Mutating a minibinder against an HTH crp-type domain-containing protein from Sphingomonadales

Target sequence: MAFPELFERFAVEVLPLGVSDGTHLRFQSVARFVTARAGDAPFRGNGKDQIAFVASGSTKLVAQASQGREQVVAFHFAGDLVSIPSSTAHAYSLCALEDCELVYFPADKFLALAQEESGMVAEVLTRALRALERCREKTVALGRKTAQEKLASFLVTMNDRVGAVEGNQQEMSLPMSRKDIGDSLGLTIETVSRQFSELRSLGLIETQGRSGIRLLDLEGLKARAGHVLAAA

Starting binder sequence: DDRDDDDSISKWLSEMYKFLKDLWRFFNDNKRRGHHGRDRSKDVRRVLKLLFRVINEADHFVADLLFDIFDDN

A model of the two together, with the target as the first chain:
């Protein structure tokens, strides 16, 4: 029962309007439903590339190297389509940041079905171009930005992805830890904590509990980000 | 200021983004035309495979940069 409803979330978000019942059923037949609690890594690389849809919750894509070293390549939220590579120098896994529901596809089967629907091809290309732009911007940040610029830029990006207006204030709830933020920005947890404190003292943000962040001056935060993230 | 390697990686990603965006426009503008059936499908499949390969390679570069930052402290 839960699986058909979760597949429908994928279908509404990714499949084109008017796709045939036959195409809908073929995507459903190759899909796997996975639930995860916060902290779980419900799927790790198994020698084949996977494509995951985040039906609810949020995840991080983690690259692992020898001796248990890990870095966070990207964060994903509900509605995202994620490529999970295999057969590389690093093992990749998709780890839950909060309780989440995921729909997995073998990448080869997903692409074989997607190529037959012109609207699906356009949707996949659009999502992939956005992912590549995020990778490009992160590469520039890692190579060029100061710690404050990295954190400010990260917060602007998260606001674009999951921010909301509550009353007169721009707010967001971020599920990742400060260690996760550091692992994604090449910063120690101590440096991340210091930069949060500095952005607070400048009147740019306010923190609320464990995960809440209020953006007190979004334009000021963008200025501290060094590069304005593209809205294209 | 010894960030020339990072600039080269960012430039490579920017050129690849530009190339793929032009390809996206091509598929959107031409709709269903040209070679019939099988040959068009194979070309679309190759493009999609290339796209995901590029994304996976970009993720790999990001991972390597992150590991290098923490290893080279």
């Amino acid at each position: 029962m839960a699986f058909p409803e979760l597949f429908e979330r994928f279908a509404v978000e990714v499949l084109p309007l008017g796709v045939s019942d036959g195409t809908h059923l073929r995507f459903q037949s190759v899909a796997r439903f996975v639930t995860a609690r916060a902290g779980d890594a419900p799927f790790r690389g198994n020698g084949k590339d996977q494509i995951a849809f985040v039906a609810s919750g949020s995840t991080k894509l983690v690259a692992q190297a020898s001796q248990g070293r890990e870095q966070v390549v990207a964060f994903h939220f509900a509605g995202d389509l994620v490529s999970i590579p295999s057969s590389t120098a690093h093992a990749y896994s998709l780890c839950a940041l909060e309780d989440c529901e995921l729909v997995y596809f073998p990448a080869d089967k997903f692409l074989a079905l997607a190529q037959e629907e012109s609207g699906m091809v356009a949707e996949v290309l659009t999502r992939a171009l956005r992912a590549l732009e995020r990778c490009r911007e992160k590469t520039v940040a890692l190579g060029r930005k100061t710690a404050q610029e990295k954190l400010a830029s990260f917060l602007v990006t998260m606001n674009d992805r999951v921010g909301a207006v509550e009353g007169n204030q721009q707010e967001m709830s971020l599920p990742m830890s400060r260690k996760d933020i550091g692992d994604s920005l090449g910063l120690t947890i101590e440096t991340v904590s210091r930069q949060f404190s500095e952005l607070r003292s400048l009147g740019l943000i306010e923190t609320q509990g464990r995960s809440g962040i209020r953006l007190l001056d979004l334009e000021g935060l963008k200025a501290r980000a060094g590069h304005v993230l593209a809205a294209a | 200021d010894d960030r020339d390697d990072d600039d080269s990686i960012s430039k490579w990603l920017s050129e690849m983004y530009k190339f793929l965006k032009d390809l996206w426009r091509f598929f959107n503008d031409n709709k269903r035309r040209g070679h019939h059936g099988r040959d068009r499908s194979k070309d679309v499949r190759r493009v999609l495979k290339l796209l995901f390969r590029v994304i996976n390679e970009a993720d790999h570069f990001v991972a390597d940069l992150l590991f290098d930052i923490f290893d080279d402290n």

All structures and binding outcomes here were computed, and none was measured in the lab.

The first trial changed Phe70 to Leu near the end of the binder's second helix, where the ring lay against the target's Gln71, Gly186 and Leu187. The variant was likely on par with its parent, the starting design, and was not kept. Leucine left those partners for the target's Arg69, suggesting that the ring's contacts were dispensable.

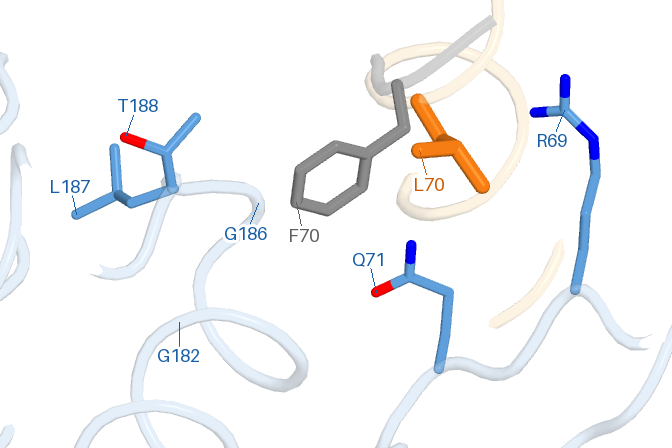
Phe70 to Leu near the target's Arg69, Gln71, Gly186 and Leu187, with the old side chain gray, the new one orange and target residues blue. Here and below, any dashes link polar atoms that lie close in one sampled model; only those that persist from model to model count as bonds in the text.

The second trial combined Arg3 to Asn with Leu66 to Lys. In the binder's first helix, Arg3 had touched the target's Arg144, while Leu66 rested on the target's Gln71 and Leu142. This variant probably bound far worse and was discarded. It could not be placed reliably on the target. Putting a charge against Leu142 was the more plausible cause, though neither mutation was tried alone.

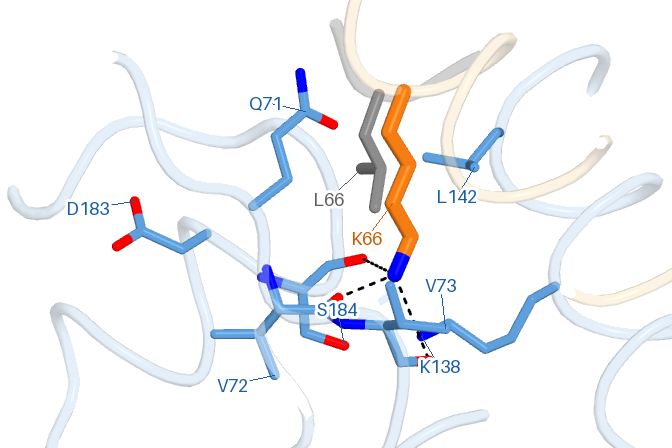
Leu66 to Lys, with the target's Gln71, Val73, Lys138 and Leu142.

The third trial made two mutations, Ser14 to Asp and Leu65 to Met. Ser14 had hydrogen-bonded to the target's Arg136, and Leu65 had packed against its Thr139 and Leu142. The predicted outcome was an improvement, and this became the parent. Asp14 formed a salt bridge with Arg136, while Met65 kept the leucine's partners. Charge pairing offered a natural explanation, but the methionine may have contributed too.

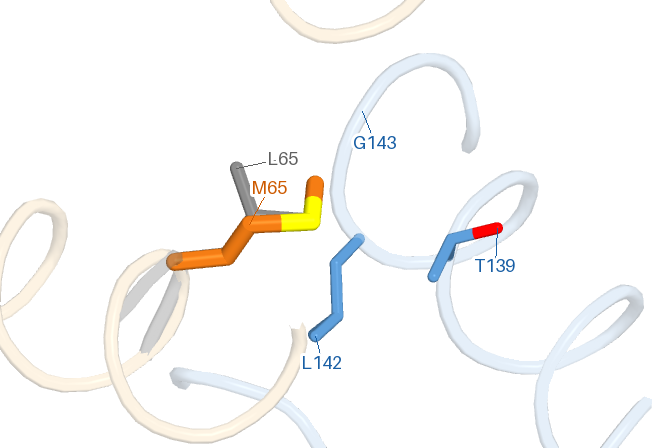
Leu65 to Met beside the target's Thr139, Leu142 and Gly143.

The fourth trial changed Leu48 to Lys in the second helix, where the leucine nestled among the target's Leu111, Gln115, Val124 and Leu125. By the model's reckoning, this was a much weaker binder than the parent, and it was dropped. No dependable complex emerged, presumably because this largely hydrophobic patch could not compensate for stripping water from a charged amine.

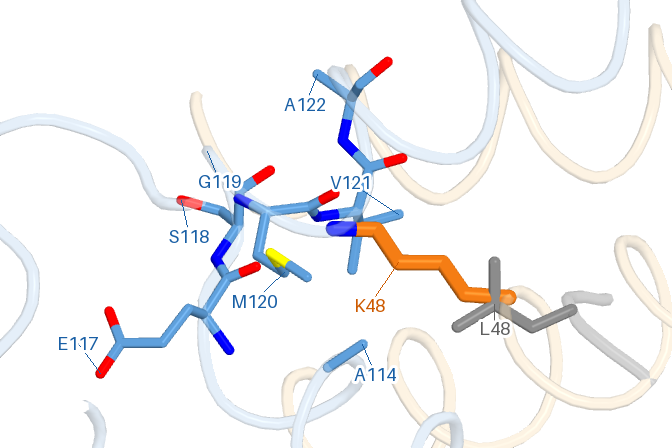
Leu48 to Lys, overlaid on the parent's pose, near the target's Ala114, Met120 and Val121.

The fifth trial paired Val44 to Asn with Asn56 to Asp. Val44 had contacted the target's Gln115 and Val121, and Asn56 had hydrogen-bonded to its Ser83 while touching Pro85. Binding was expected to increase, so both mutations were carried forward. Asn44 retained the valine's packing and added hydrogen bonds to the target's Ser118 and the backbone of Gln115, while Asp56 preserved the earlier contacts. An amide seemed well suited to the polar rim of the hydrophobic patch, although its effect was not separated from that of Asp56.

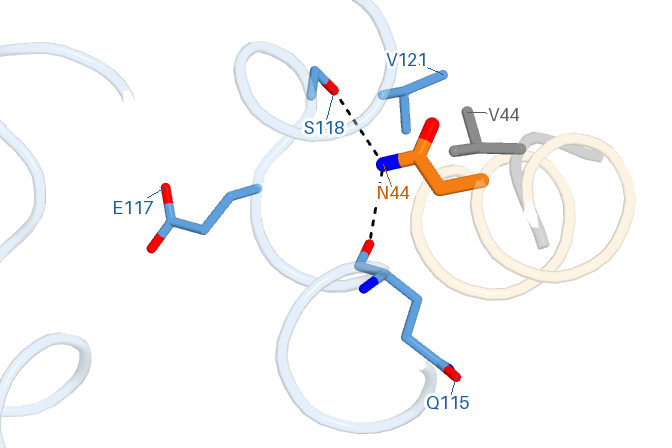
Val44 to Asn among the target's Gln115, Ser118 and Val121.

The sixth trial took Asp56 to Tyr and Val62 to Leu. Asp56 had held the hydrogen bond to the target's Ser83, and Val62 sat against its Val73 and Lys138. Predicted binding was worse than that of the parent, which stayed in place. Tyr56 touched the target's Pro85 and Thr88 but gave up the hydrogen bond, and Leu62 additionally reached the target's Cys135. The lost bond or the extra bulk at either position could have been responsible.

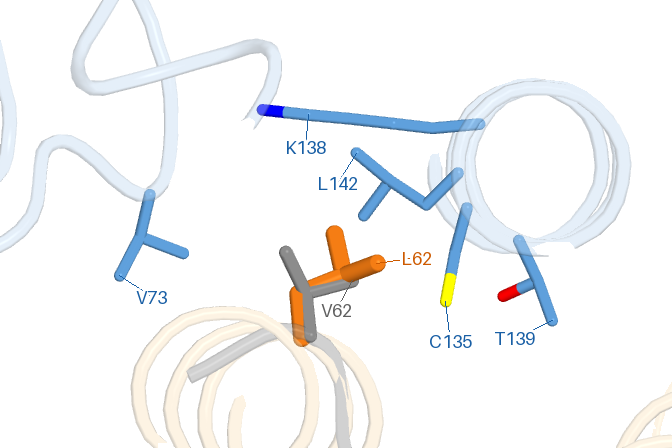
Val62 to Leu, with the target's Val73, Cys135 and Lys138.

The seventh trial introduced Lys21 to Tyr and Ser41 to Asn. Lys21 had leaned on the target's Leu129, and Ser41 had hydrogen-bonded to its Gln115 and Glu116. The result was likely a match for the parent, which was retained. Tyr21 still met Leu129, as either a ring or a lysine's carbon chain can. Asn41 touched the serine's partners without the hydrogen bonds, hinting that those bonds were not essential.

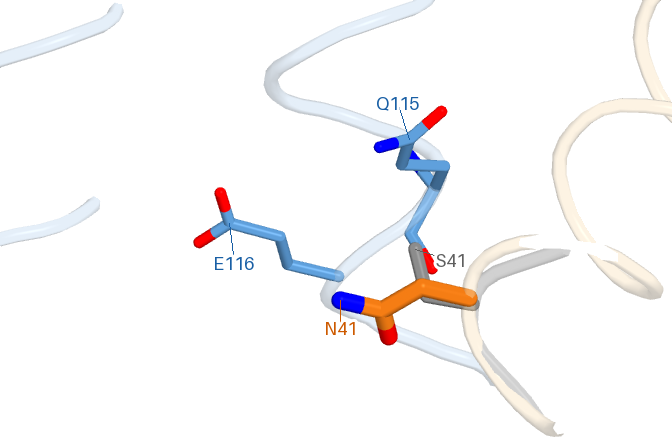
Ser41 to Asn next to the target's Gln115 and Glu116.

The eighth trial changed Asp59 to Thr, midway along the second helix and against the target's Val73. The variant probably bound about equally well and was set aside. Threonine contacted the target's Tyr92 instead, while the binder's first helix lost some packing on the target's Leu132 and Cys135. Removing this charge evidently brought no net benefit on its own.

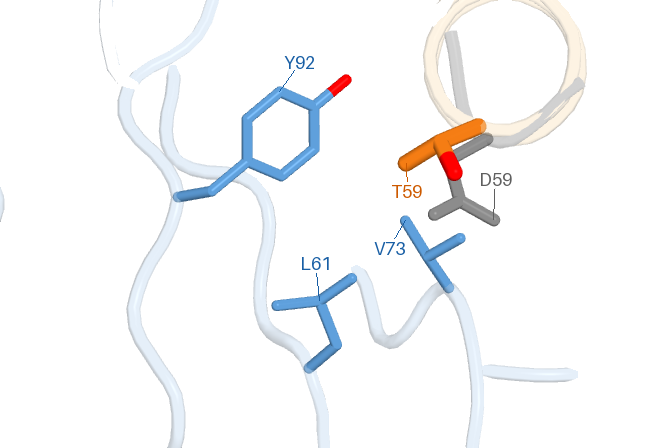
Asp59 to Thr near the target's Leu61, Val73 and Tyr92.

The ninth trial changed the neighboring Ala58 to Ser, where the methyl group touched the target's Cys135. The computed outcome was essentially no change, and the parent stood. Serine kept that contact, apparently small enough to fit but gaining nothing from its hydroxyl.

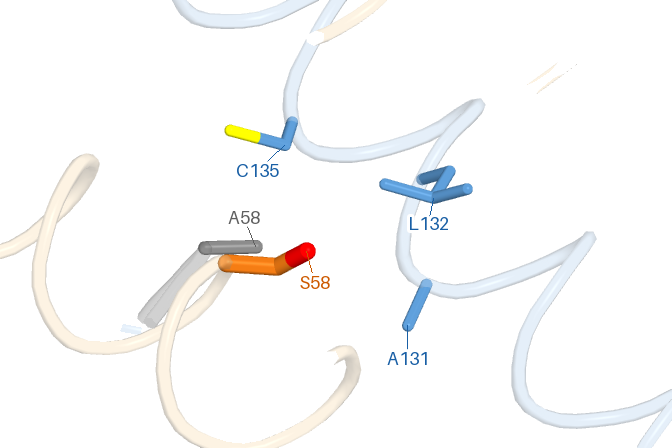
Ala58 to Ser beside the target's Ala131, Leu132 and Cys135.

The tenth trial combined Asp6 to Thr, Tyr17 to Phe, Arg40 to Asp and Ile55 to Lys. Asp6 had no consistent partner, Tyr17 covered the target's Leu129 and Leu132, Arg40 hydrogen-bonded to its Ser118, and Ile55 touched its Ala128. The model rated the variant about as good a binder as the parent, and none of these mutations was kept. On the target, Thr6 reached Gly143, Phe17 retained only Leu129 and Lys55 met Ala131, while the binder's Asp40 made no lasting contact. Lysine was thus tolerated here, perhaps because its amine could reach solvent, though gains and losses may have canceled.

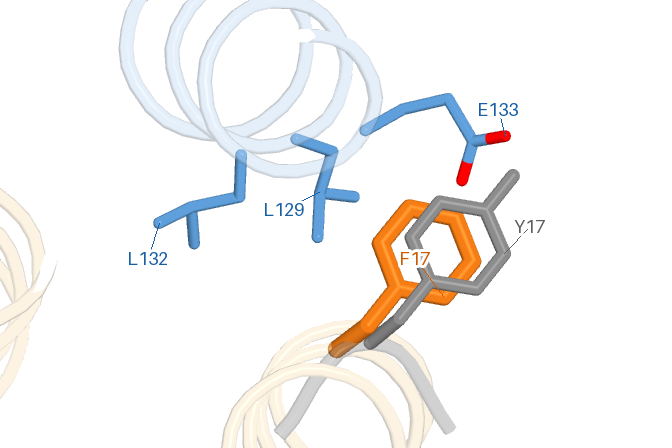
Tyr17 to Phe, with the target's Leu129, Leu132 and Glu133.

The eleventh trial joined Leu48 to Met with Phe67 to Tyr. Leu48 occupied the patch around the target's Leu111, Val121 and Val124, and Phe67 spread across the target's Ala63 to Ala65, Arg69 to Gln71 and His90. Binding was expected to stay level, leaving the parent unchanged. Met48 kept the leucine's contacts and added the target's Met120, consistent with a site that needed an uncharged, greasy side chain. Tyr67 held on to Ala65 alone, and the salt bridge from the binder's Asp71 to the target's Arg69 disappeared.

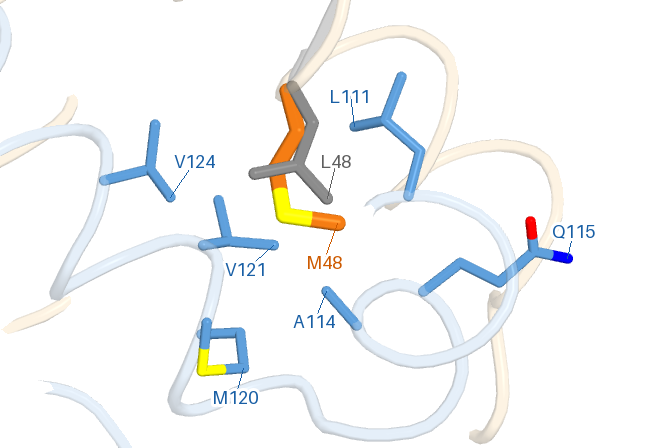
Leu48 to Met among the target's Leu111, Ala114, Gln115, Met120, Val121 and Val124.

The twelfth trial changed only Phe67 to Trp, again replacing the ring that stretched between the target's Ala63 and His90. Predicted binding was on par with that of the parent, which was kept. Like tyrosine, tryptophan touched just the target's Ala65. The contacts did not explain why losing so much packing cost so little.

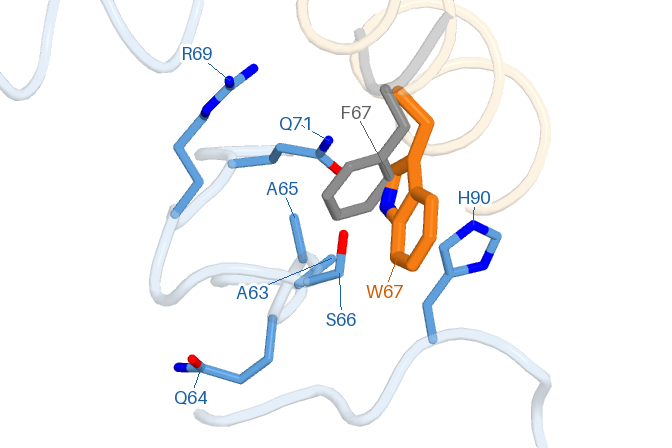
Phe67 to Trp near the target's Ala63, Ala65, Arg69, Gln71 and His90.

The thirteenth trial changed Leu20 to Val in the first helix, facing the target's Leu125, Leu129 and Leu132. This was likely a better binder, and it became the new parent. Valine let go of Leu125 but kept the other two leucines. Elsewhere, the binder's Trp24 gained packing on the target's Thr126 and its Ile55 on Leu132, while some other contacts lapsed. The shorter side chain may have let the helices settle more comfortably against the target.

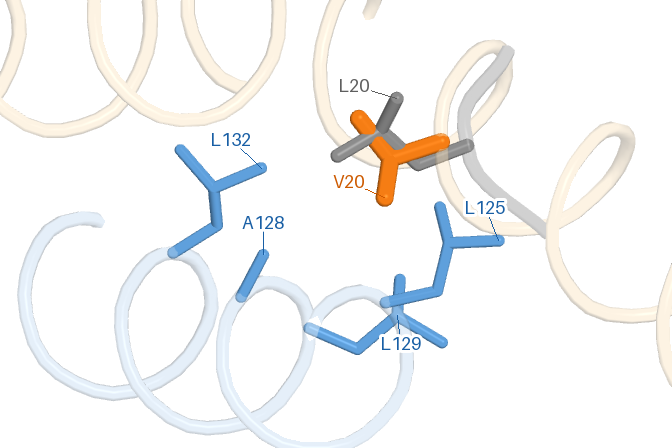
Leu20 to Val opposite the target's Leu125, Ala128, Leu129 and Leu132.

The fourteenth trial paired Ser41 to His with Phe70 to Val. Ser41 had bonded to the target's Gln115 and Glu116, and Phe70 had lain on its Gln71, Gly186 and Leu187. The variant probably bound about as well as the parent and was not adopted. His41 simply rested on Glu116, and Val70 only grazed Gln71. As with the earlier replacements, both positions appeared forgiving.

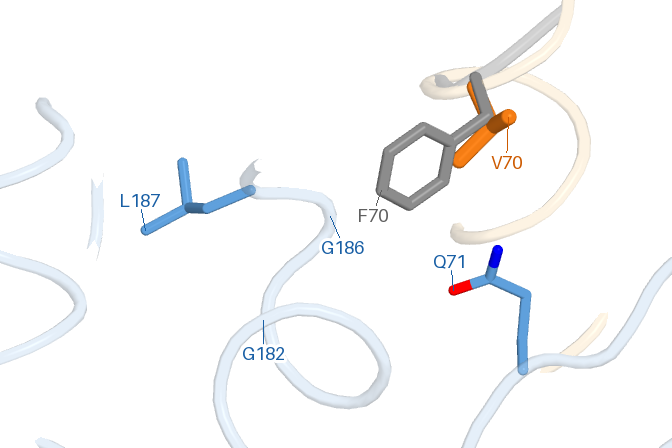
Phe70 to Val, with the target's Gln71, Gly186 and Leu187.

The fifteenth trial changed Ile55 to Val, trimming a side chain that touched the target's Ala128 and Leu132. The predicted outcome was no real change, so isoleucine stayed. Valine kept Ala128 and exchanged Leu132 for Ala131. Together with the lysine variant, this suggested that an exact fit mattered little here.

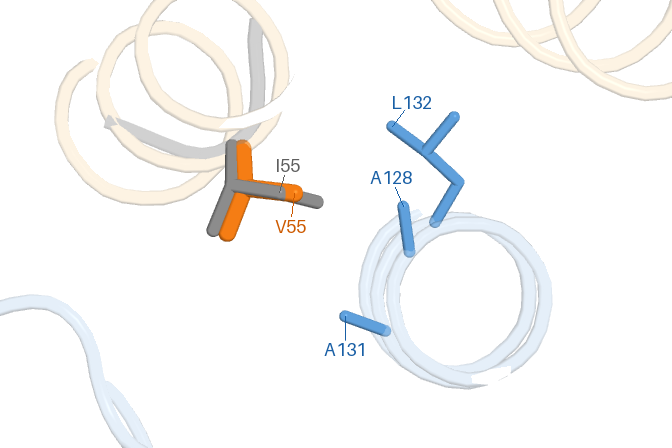
Ile55 to Val against the target's Ala128, Ala131 and Leu132.

The sixteenth trial combined Ser10 to Ile, Lys31 to His, Asp59 to Asn and Asn73 to Gln. Of the old residues, only Asp59 had a regular partner, the target's Val73. By the model's reckoning, the variant was a stronger binder, and it replaced the parent. On the target, Ile10 packed against Thr139, Val140 and Arg144, His31 reached Ser118, Asn59 stayed on Val73, and Gln73 brushed Gly186 and Thr188. The new hydrophobic packing by Ile10 was an appealing explanation, but no mutation could be credited separately.

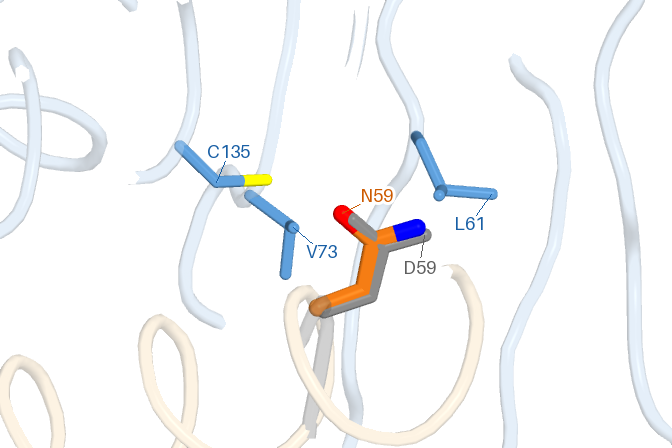
Asp59 to Asn near the target's Leu61, Val73 and Cys135.

That variant was the best overall and was predicted to bind far better than the start. It carried Ile10, Asp14, Val20, His31, Asn44, Asp56, Asn59, Met65 and Gln73.

Final binder sequence: DDRDDDDSIIKWLDEMYKFVKDLWRFFNDNHRRGHHGRDRSKDNRRVLKLLFRVIDEANHFVADMLFDIFDDQ

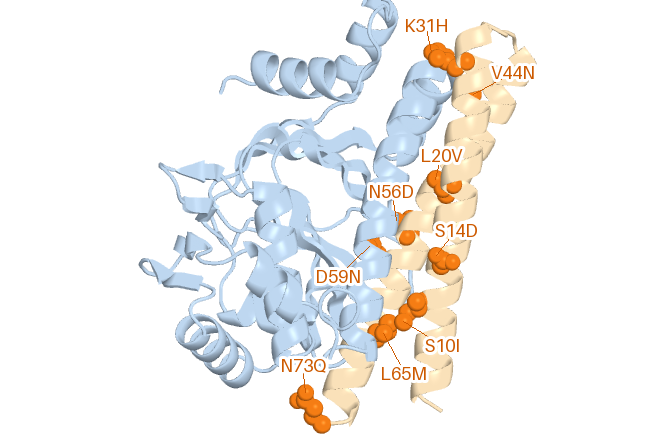
The final complex, with the target pale blue, the binder pale orange and side chains that differ from the start shown as orange spheres.

The predictions favored a binder that laid mostly hydrophobic side chains along the target helix running from Val121 to Arg144. Binder position 48 needed a nonpolar residue, with leucine or methionine serving, and valine was preferred to leucine at 20. Ile10, Met65 and Leu66 also covered this helix, as did the unmutated Leu13, Trp24 and Leu51. Around that core, the favored designs placed an aspartate at 14 against the target's Arg136, an asparagine at 44 by its Gln115 and Ser118, and a small hydrogen-bond partner at 56 for its Ser83, though each was changed only alongside other mutations. Binder positions 41, 55, 58, 59, 67 and 70 accepted substitutions with little predicted effect. The clearest thing to avoid was lysine at 48, followed, less certainly, by lysine at 66 and by enlarging 56 and 62 together.